Side-chain substitutions in a minibinder against a YlbF family regulator

The target is a YlbF family regulator.

Target sequence: MMNGADLYSYLQDKQLELNKALRLAKDRGIDLANAEYAYKKAKAKFIASARLEKVAVTLIRDLAQGDEYIAELRLRRDTAKVLYLNAQEAINVFKLQCRLVESQLKREWQDG

Starting binder sequence: ETLIEKLIEGLGENKALMFGISADAFKEKALEAVKGMSGPEAYFFFQSEEGKKAVNEIVEELRS

Here is the predicted structure of the unmutated complex.
């Protein structure tokens, strides 16, 4: 059983881990934004080219979806999004751990 | 494939942060778990319940 001083030290350690998770989430958010930009830019260029070549408008979306380069950028964007969401989950876990330790510290004060 | 490696490396960084395990050890185990899969196959595997269970099993093994 941890006493109040041990719980406070543990809480400080978890706050440091939370700060690391926040920095990781920021970096992955930037990566996601860049991947989204690259995907949307390439898709727009693909669509513009198809219109200039008089491809049927009803086919342009389907052709873009099947284009090998566009598909690669789409998967990179989706991967960056998954990694961003994973970083957010770590933040949520550390926040919960901090709340649980804080609740235990509150009980220690009330019992003391 | 580089995309698979990027996905696994990022997942491993998260698990290393959360559980104090080696990111390199996670990467090795996770790459073995998706050996032979294409990038899209590995992407969808890690989104599935089976893939989530596999990741949790790797983490539990490495925490021991």
């Amino acid at each position: 059983m941890m006493n109040g001083a041990d719980l406070y030290s543990y809480l400080q350690d978890k706050q440091l881990e939370l700060n690391k998770a926040l920095r990781l989430a920021k970096d992955r958010g930037i990566d996601l934004a860049n991947a989204e930009y690259a995907y949307k830019k390439a898709k727009a260029k693909f669509i513009a080219s198809a219109r200039l070549e008089k491809v049927a408008v009803t086919l342009i979306r389907d052709l873009a979806q099947g284009d090998e380069y566009i598909a690669e950028l789409r998967l990179r964007r989706d991967t960056a999004k998954v990694l961003y969401l994973n970083a957010q989950e770590a933040i949520n876990v550390f926040k919960l751990q901090c709340r649980l330790v804080e609740s235990q510290l509150k009980r220690e004060w009330q019992d003391g | 494939e580089t995309l698979i490696e990027k996905l696994i490396e990022g997942l491993g960084e998260n698990k290393a942060l959360m559980f104090g395990i080696s990111a390199d050890a996670f990467k090795e185990k996770a790459l073995e778990a998706v050996k032979g899969m294409s990038g899209p196959e590995a992407y969808f595997f890690f989104q599935s319940e089976e893939g989530k269970k596999a990741v949790n099993e790797i983490v539990e093994e490495l925490r021991s």

Every structure and every change in binding described here is a prediction, not a measurement.

The first candidate, L3I, is likely an improvement on the starting design. In the binder's first helix, L3 rests against target L75, R76 and T79. Isoleucine keeps L75 and R76 but trades T79 for E72, and binder E1 gains a backbone hydrogen bond to R76. The two side chains are equal in size, so the benefit probably comes from shape. This candidate becomes the baseline, the best design so far, on which new substitutions are made and judged.

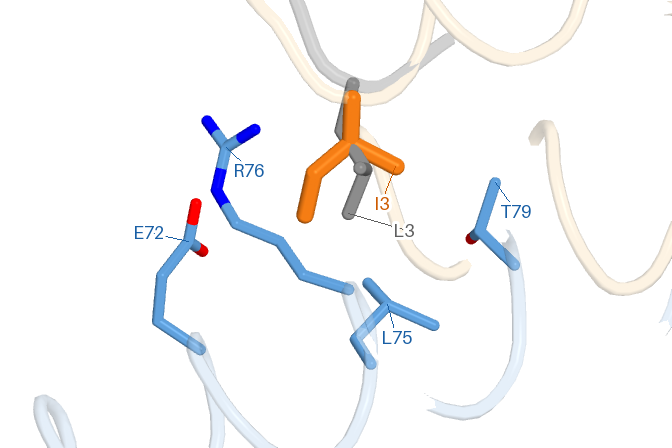
L3I is shown with the old side chain in gray, the new one in orange, and target E72, L75, R76 and T79 in blue. Here and below, any dashes link polar atoms that lie close in one sampled model; a bond that most other predictions lack is treated as absent in the text.

For G10A, the predicted verdict is strongly destabilizing for binding. Binder G10 makes a backbone hydrogen bond to target R28, and with alanine there the binder cannot be placed reliably. No modelled contact explains why a methyl group costs so much. Glycine stays.

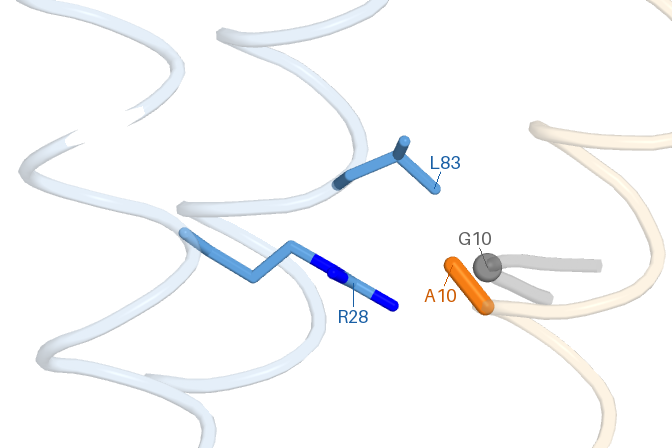
G10A is shown with target R28 and L83.

Relative to the baseline, L7A/M18A is expected to make the interaction much weaker. Binder L7 lies against target T79, and binder M18 against target A90 and V93. The shortened side chains yield no trustworthy complex, plausibly because they bury too little nonpolar surface. Their effects cannot be separated, and both are dropped.

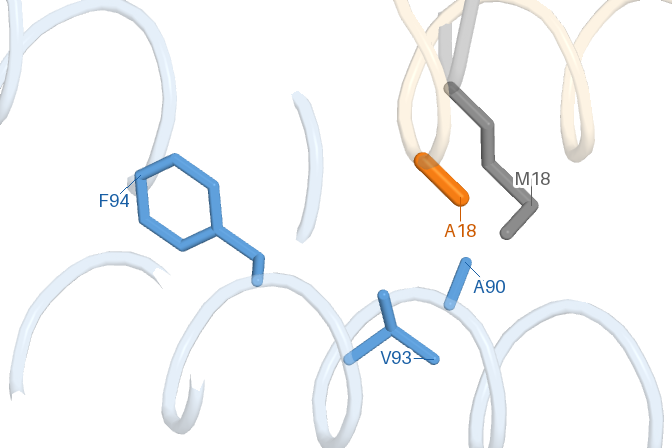
M18A is shown with target A90, V93 and F94.

L7F/G39D is likely a wash. The phenylalanine ring reaches beyond target T79 to V82 and L83, while position 39, in the binder's third helix, only grazes target L75 either way. Binder N14 gains a hydrogen bond to target R28, but binder E1, L11 and L17 lose their contacts with target R76, L83 and E17, respectively. Gains and losses may cancel, and the baseline stands.

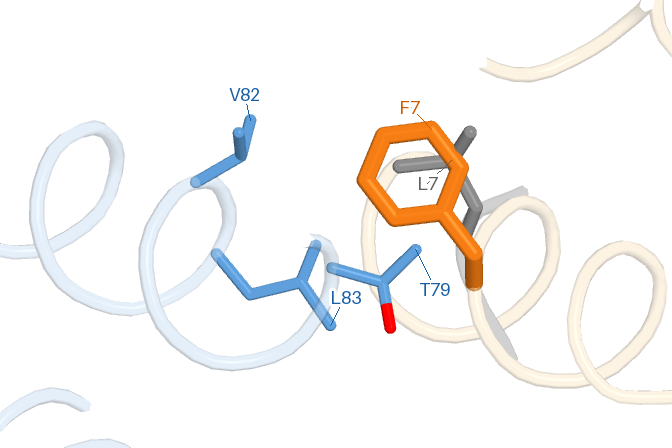
L7F is shown with target T79, V82 and L83.

The substitution Y43F is computed to stabilize binding. Either ring, projecting from the third helix, covers target L75, D78, T79 and V82, and binder L17 loses its contact with target E17, so the contacts do not explain the gain. Perhaps the tyrosine hydroxyl is costly to shield from water. F43 is carried forward.

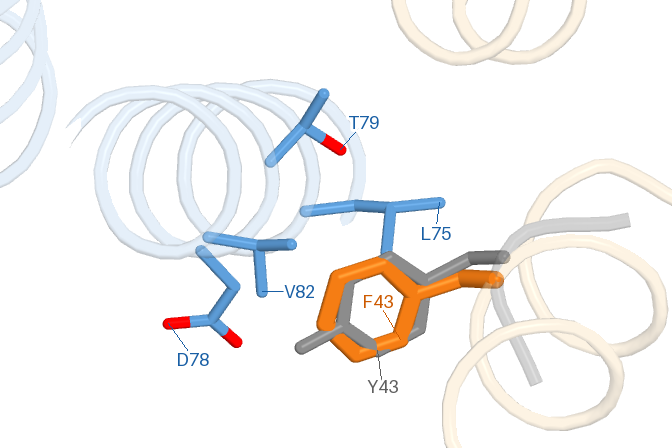
Y43F is shown with target L75, D78, T79 and V82.

Compared with this baseline, L7F/P40Q makes the predicted interaction stronger. Binder F7 again adds target V82 and L83 to T79, whereas Q40, in the third helix, largely gives up the proline's contact with target L75. Binder E1 loses its hydrogen bond to target R76, and binder Q47 leaves target V82. The ring's wider coverage may help, but the earlier pair containing L7F was neutral, and neither substitution can be credited alone. Both enter the baseline.

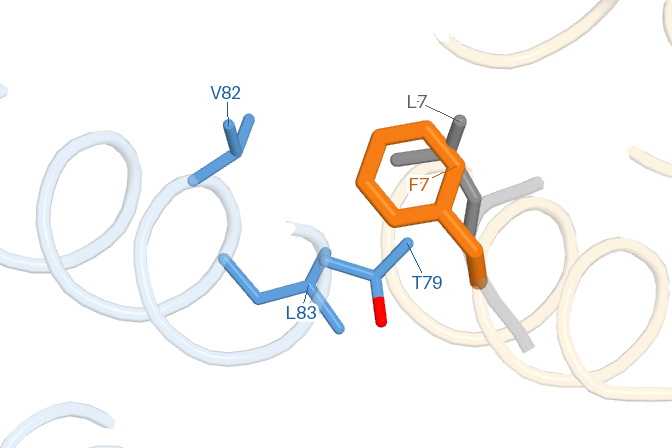
L7F is shown beside target T79, V82 and L83.

L17K is likely a major setback. Binder L17, in the first helix, nestles against target K20, A21 and F94, and the lysine candidate finds no convincing bound position. A positive charge presumably suits neither the nonpolar A21 and F94 nor the like-charged K20. Leucine stays.

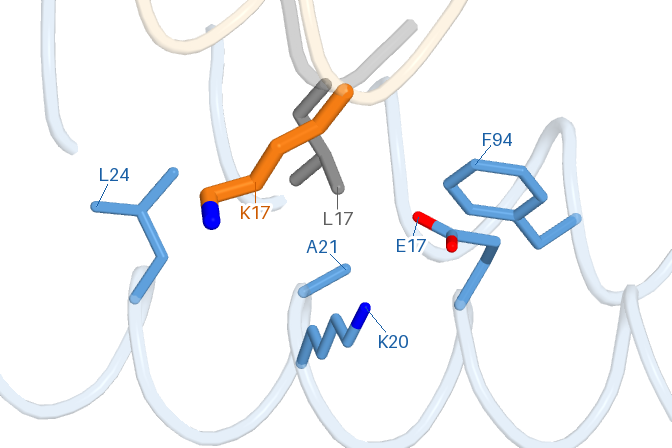
L17K is shown with target E17, K20, A21, L24 and F94.

For G39D alone, the predicted verdict is neutral for binding. Aspartate, like glycine, only brushes target L75, which suggests that this position contributes little to the interface. The substitution is not kept.

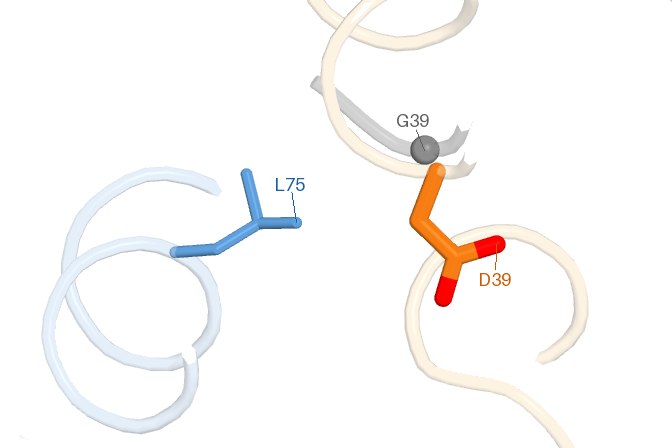
G39D is shown with target L75.

Relative to the baseline, I3E makes the modelled interaction far weaker. Glutamate still meets target E72, L75 and R76, but it brings a negative charge close to that of E72. Repulsion and the loss of a nonpolar side chain probably outweigh any attraction to R76, so I3 remains.

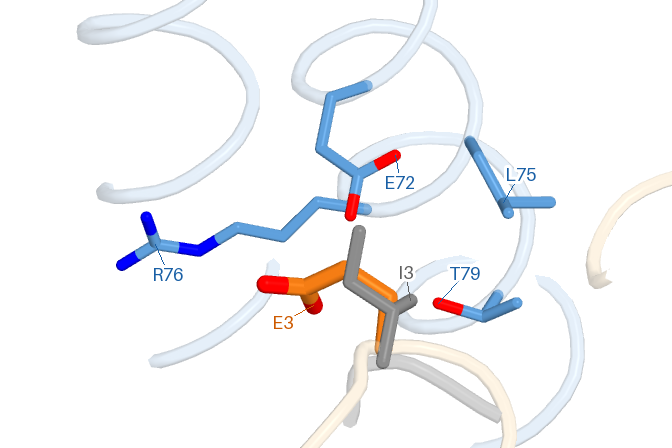
I3E is shown with target E72, L75, R76 and T79.

F7I is likely a large step backward. Where phenylalanine covers target T79, V82 and L83, isoleucine hardly reaches T79 and L83, and binder L11 also loses its hold on L83. Being nonpolar is apparently not enough here without the reach to fill the site. F7 is retained.

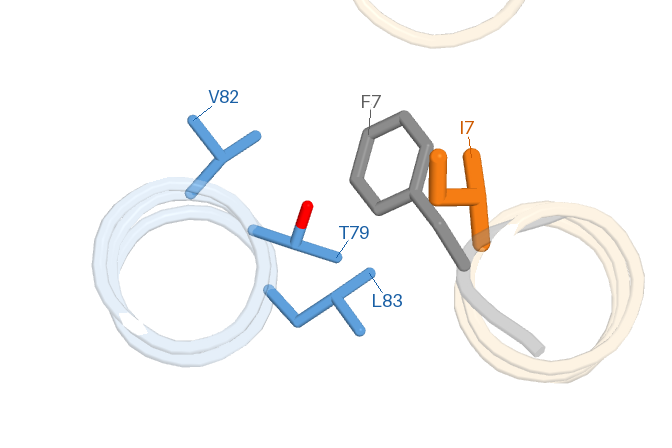
F7I is shown with target T79, V82 and L83.

The change L17I is computed to destabilize binding. Isoleucine keeps target A21 and F94 but exchanges K20 for L24. The penalty is smaller than with lysine, which suggests that nonpolar character helps and that leucine, branching farther from the backbone, fits better. The baseline is unchanged.

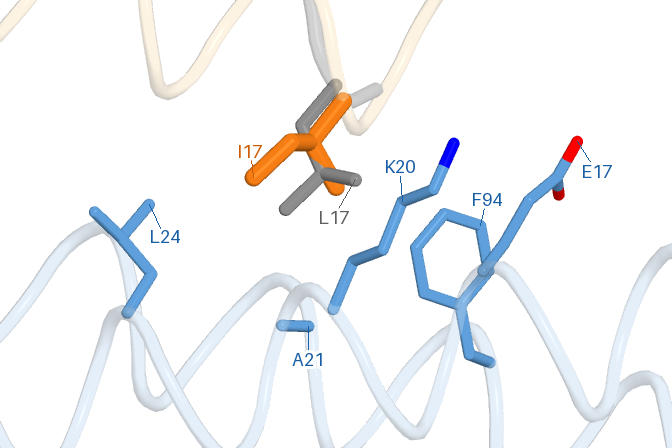
L17I is shown with target E17, K20, A21, L24 and F94.

Against the baseline, F7E/M18W is predicted to weaken the interaction greatly, and no dependable complex emerges. Glutamate would put a charge where the ring meets target T79, V82 and L83, while tryptophan may crowd target A90, V93 and F94, where the flexible methionine lies. Either could be responsible, and neither is kept.

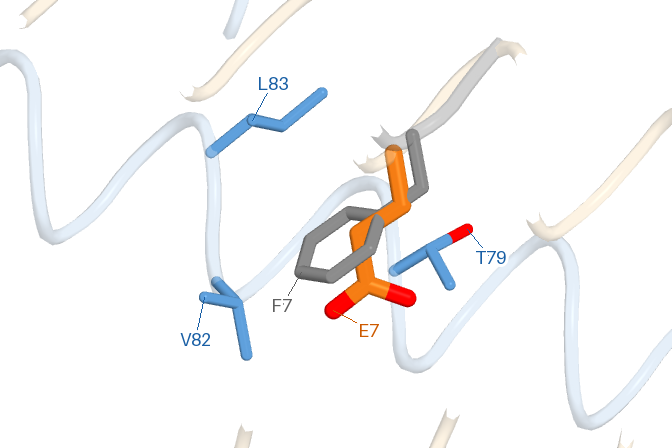
F7E, laid onto the earlier design's pose, is shown with target T79, V82 and L83.

G10D likely makes little difference. Aspartate preserves the backbone hydrogen bond to target R28, adds a salt bridge to it, and leans on R28 and L83. Binder N14 also gains a hydrogen bond to target N86. A side chain can therefore fit here, despite the alanine result, and charge pairing may just repay some cost of replacing glycine. G10 stays.

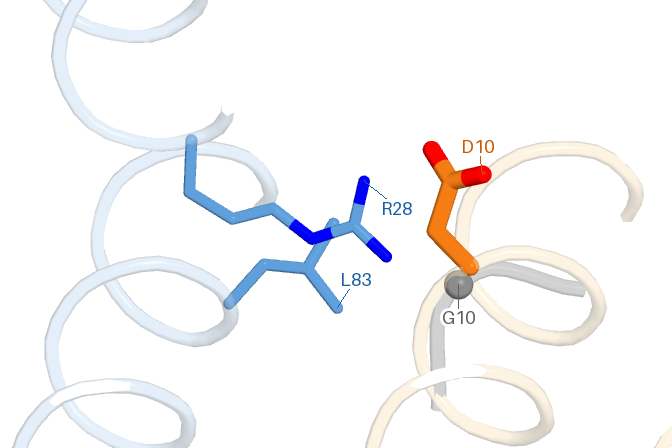
G10D is shown with target R28 and L83.

For F7H/E13G, the computed verdict is strongly destabilizing for binding, with no reliable bound arrangement. Histidine offers target T79, V82 and L83 a smaller, more polar ring. Glycine removes the salt bridge from binder E13 to target R28 and may loosen the first helix. The blame cannot be divided, and both are discarded.

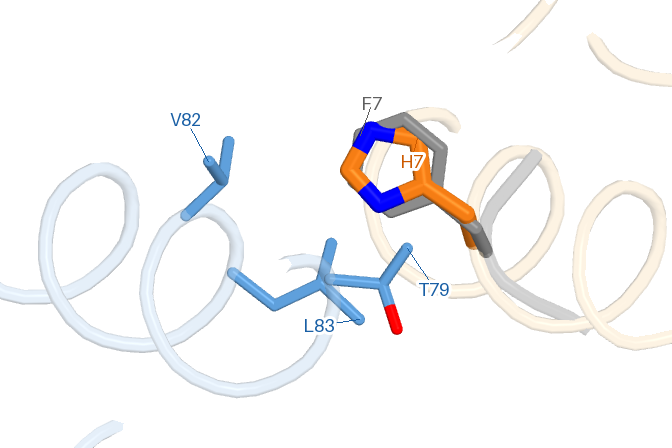
F7H, laid onto the earlier design's pose, is shown with target T79, V82 and L83.

Relative to the baseline, L17Y/M18Y makes the expected interaction much weaker. Binder Y17 keeps target K20 but loses A21 and F94, and binder Y18 keeps target A90 and F94 but loses V93. These larger side chains touch less of the target, perhaps because rigid rings with polar tips cannot follow its surface. L17 and M18 remain.

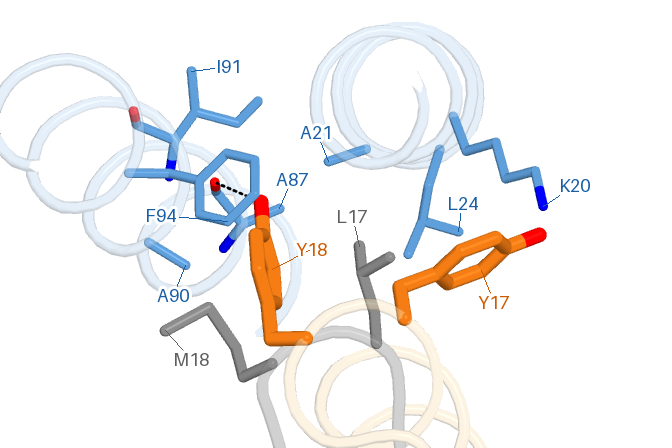
L17Y/M18Y is shown with target K20, A21, L24, A87, A90, I91 and F94.

N14L/F44N is likely an improvement. In the baseline, binder N14 hydrogen-bonds to target R28, whereas leucine settles against target N86, A87 and A90. Binder L17 also regains target E17. Position 44, in the third helix, has no lasting contact with the target before or after. Nonpolar burial by L14 is a plausible explanation, though an indirect effect of F44N cannot be excluded. Both are carried forward.

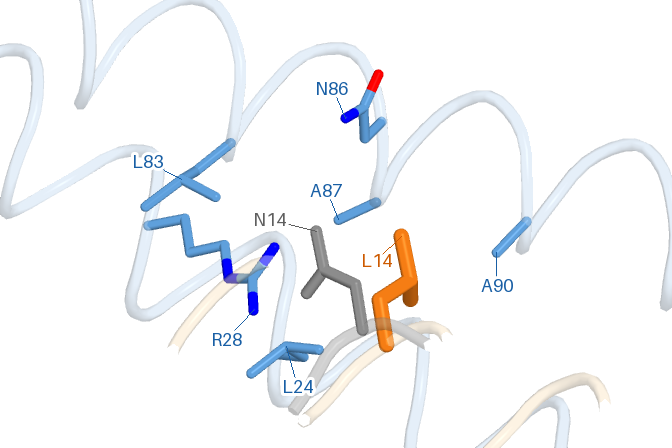
N14L is shown with target L24, R28, L83, N86, A87 and A90.

The substitution L14K is predicted to destabilize binding severely. Leucine's fit against target N86, A87 and A90 gives way to an uncertain placement of the binder, probably because this uncharged patch cannot compensate for burying a charge. L14 stays.

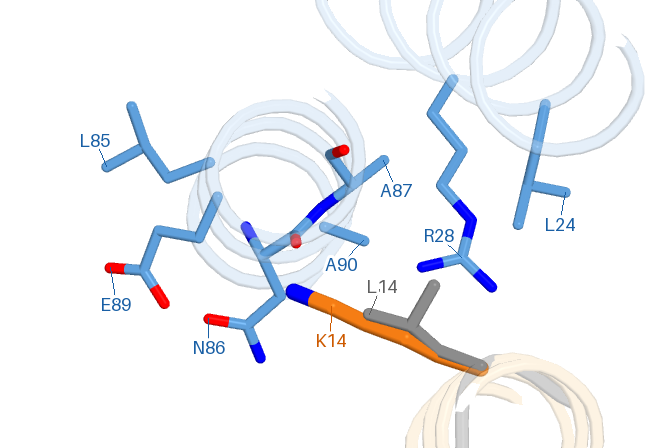
L14K, laid onto the earlier design's pose, is shown with target L24, R28, L85, N86, A87, E89 and A90.

The best design of the series carries L3I/L7F/N14L/P40Q/Y43F/F44N. It is predicted to bind far better than the starting design, and its interface is modelled with confidence.

Final binder sequence: ETIIEKFIEGLGELKALMFGISADAFKEKALEAVKGMSGQEAFNFFQSEEGKKAVNEIVEELRS

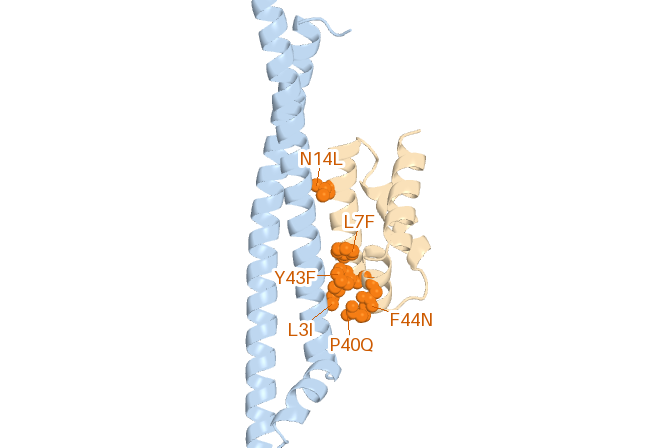
The whole final complex is shown with the target in pale blue, the binder in pale orange, and the side chains that differ from the start as orange spheres.

Against this target, the predictions favor a mostly nonpolar face on the binder's first helix, with each side chain shaped to its site. That means isoleucine at position 3 against target E72, L75 and R76, and phenylalanine at 7 over target T79, V82 and L83, with leucine at 11 also on L83. Farther along, the best design has leucine at 14 on target N86, A87 and A90, leucine at 17 on target E17, K20, A21 and F94, and methionine at 18 on target A90, V93 and F94. From the third helix, phenylalanine is preferred to tyrosine at 43, over target L75, D78, T79 and V82. The polar contacts center on target R28, which meets the backbone of binder G10 and the charge of binder E13.

The predictions argue against glutamate at binder position 3, lysine at 14 or 17, isoleucine at 7 or 17, and alanine at 10, although aspartate is tolerated at 10 and 39. They also disfavor small or polar residues at 7, glycine at 13, tyrosine at 17, and alanine or bulky rings at 18, with the caution that these appear only in paired substitutions.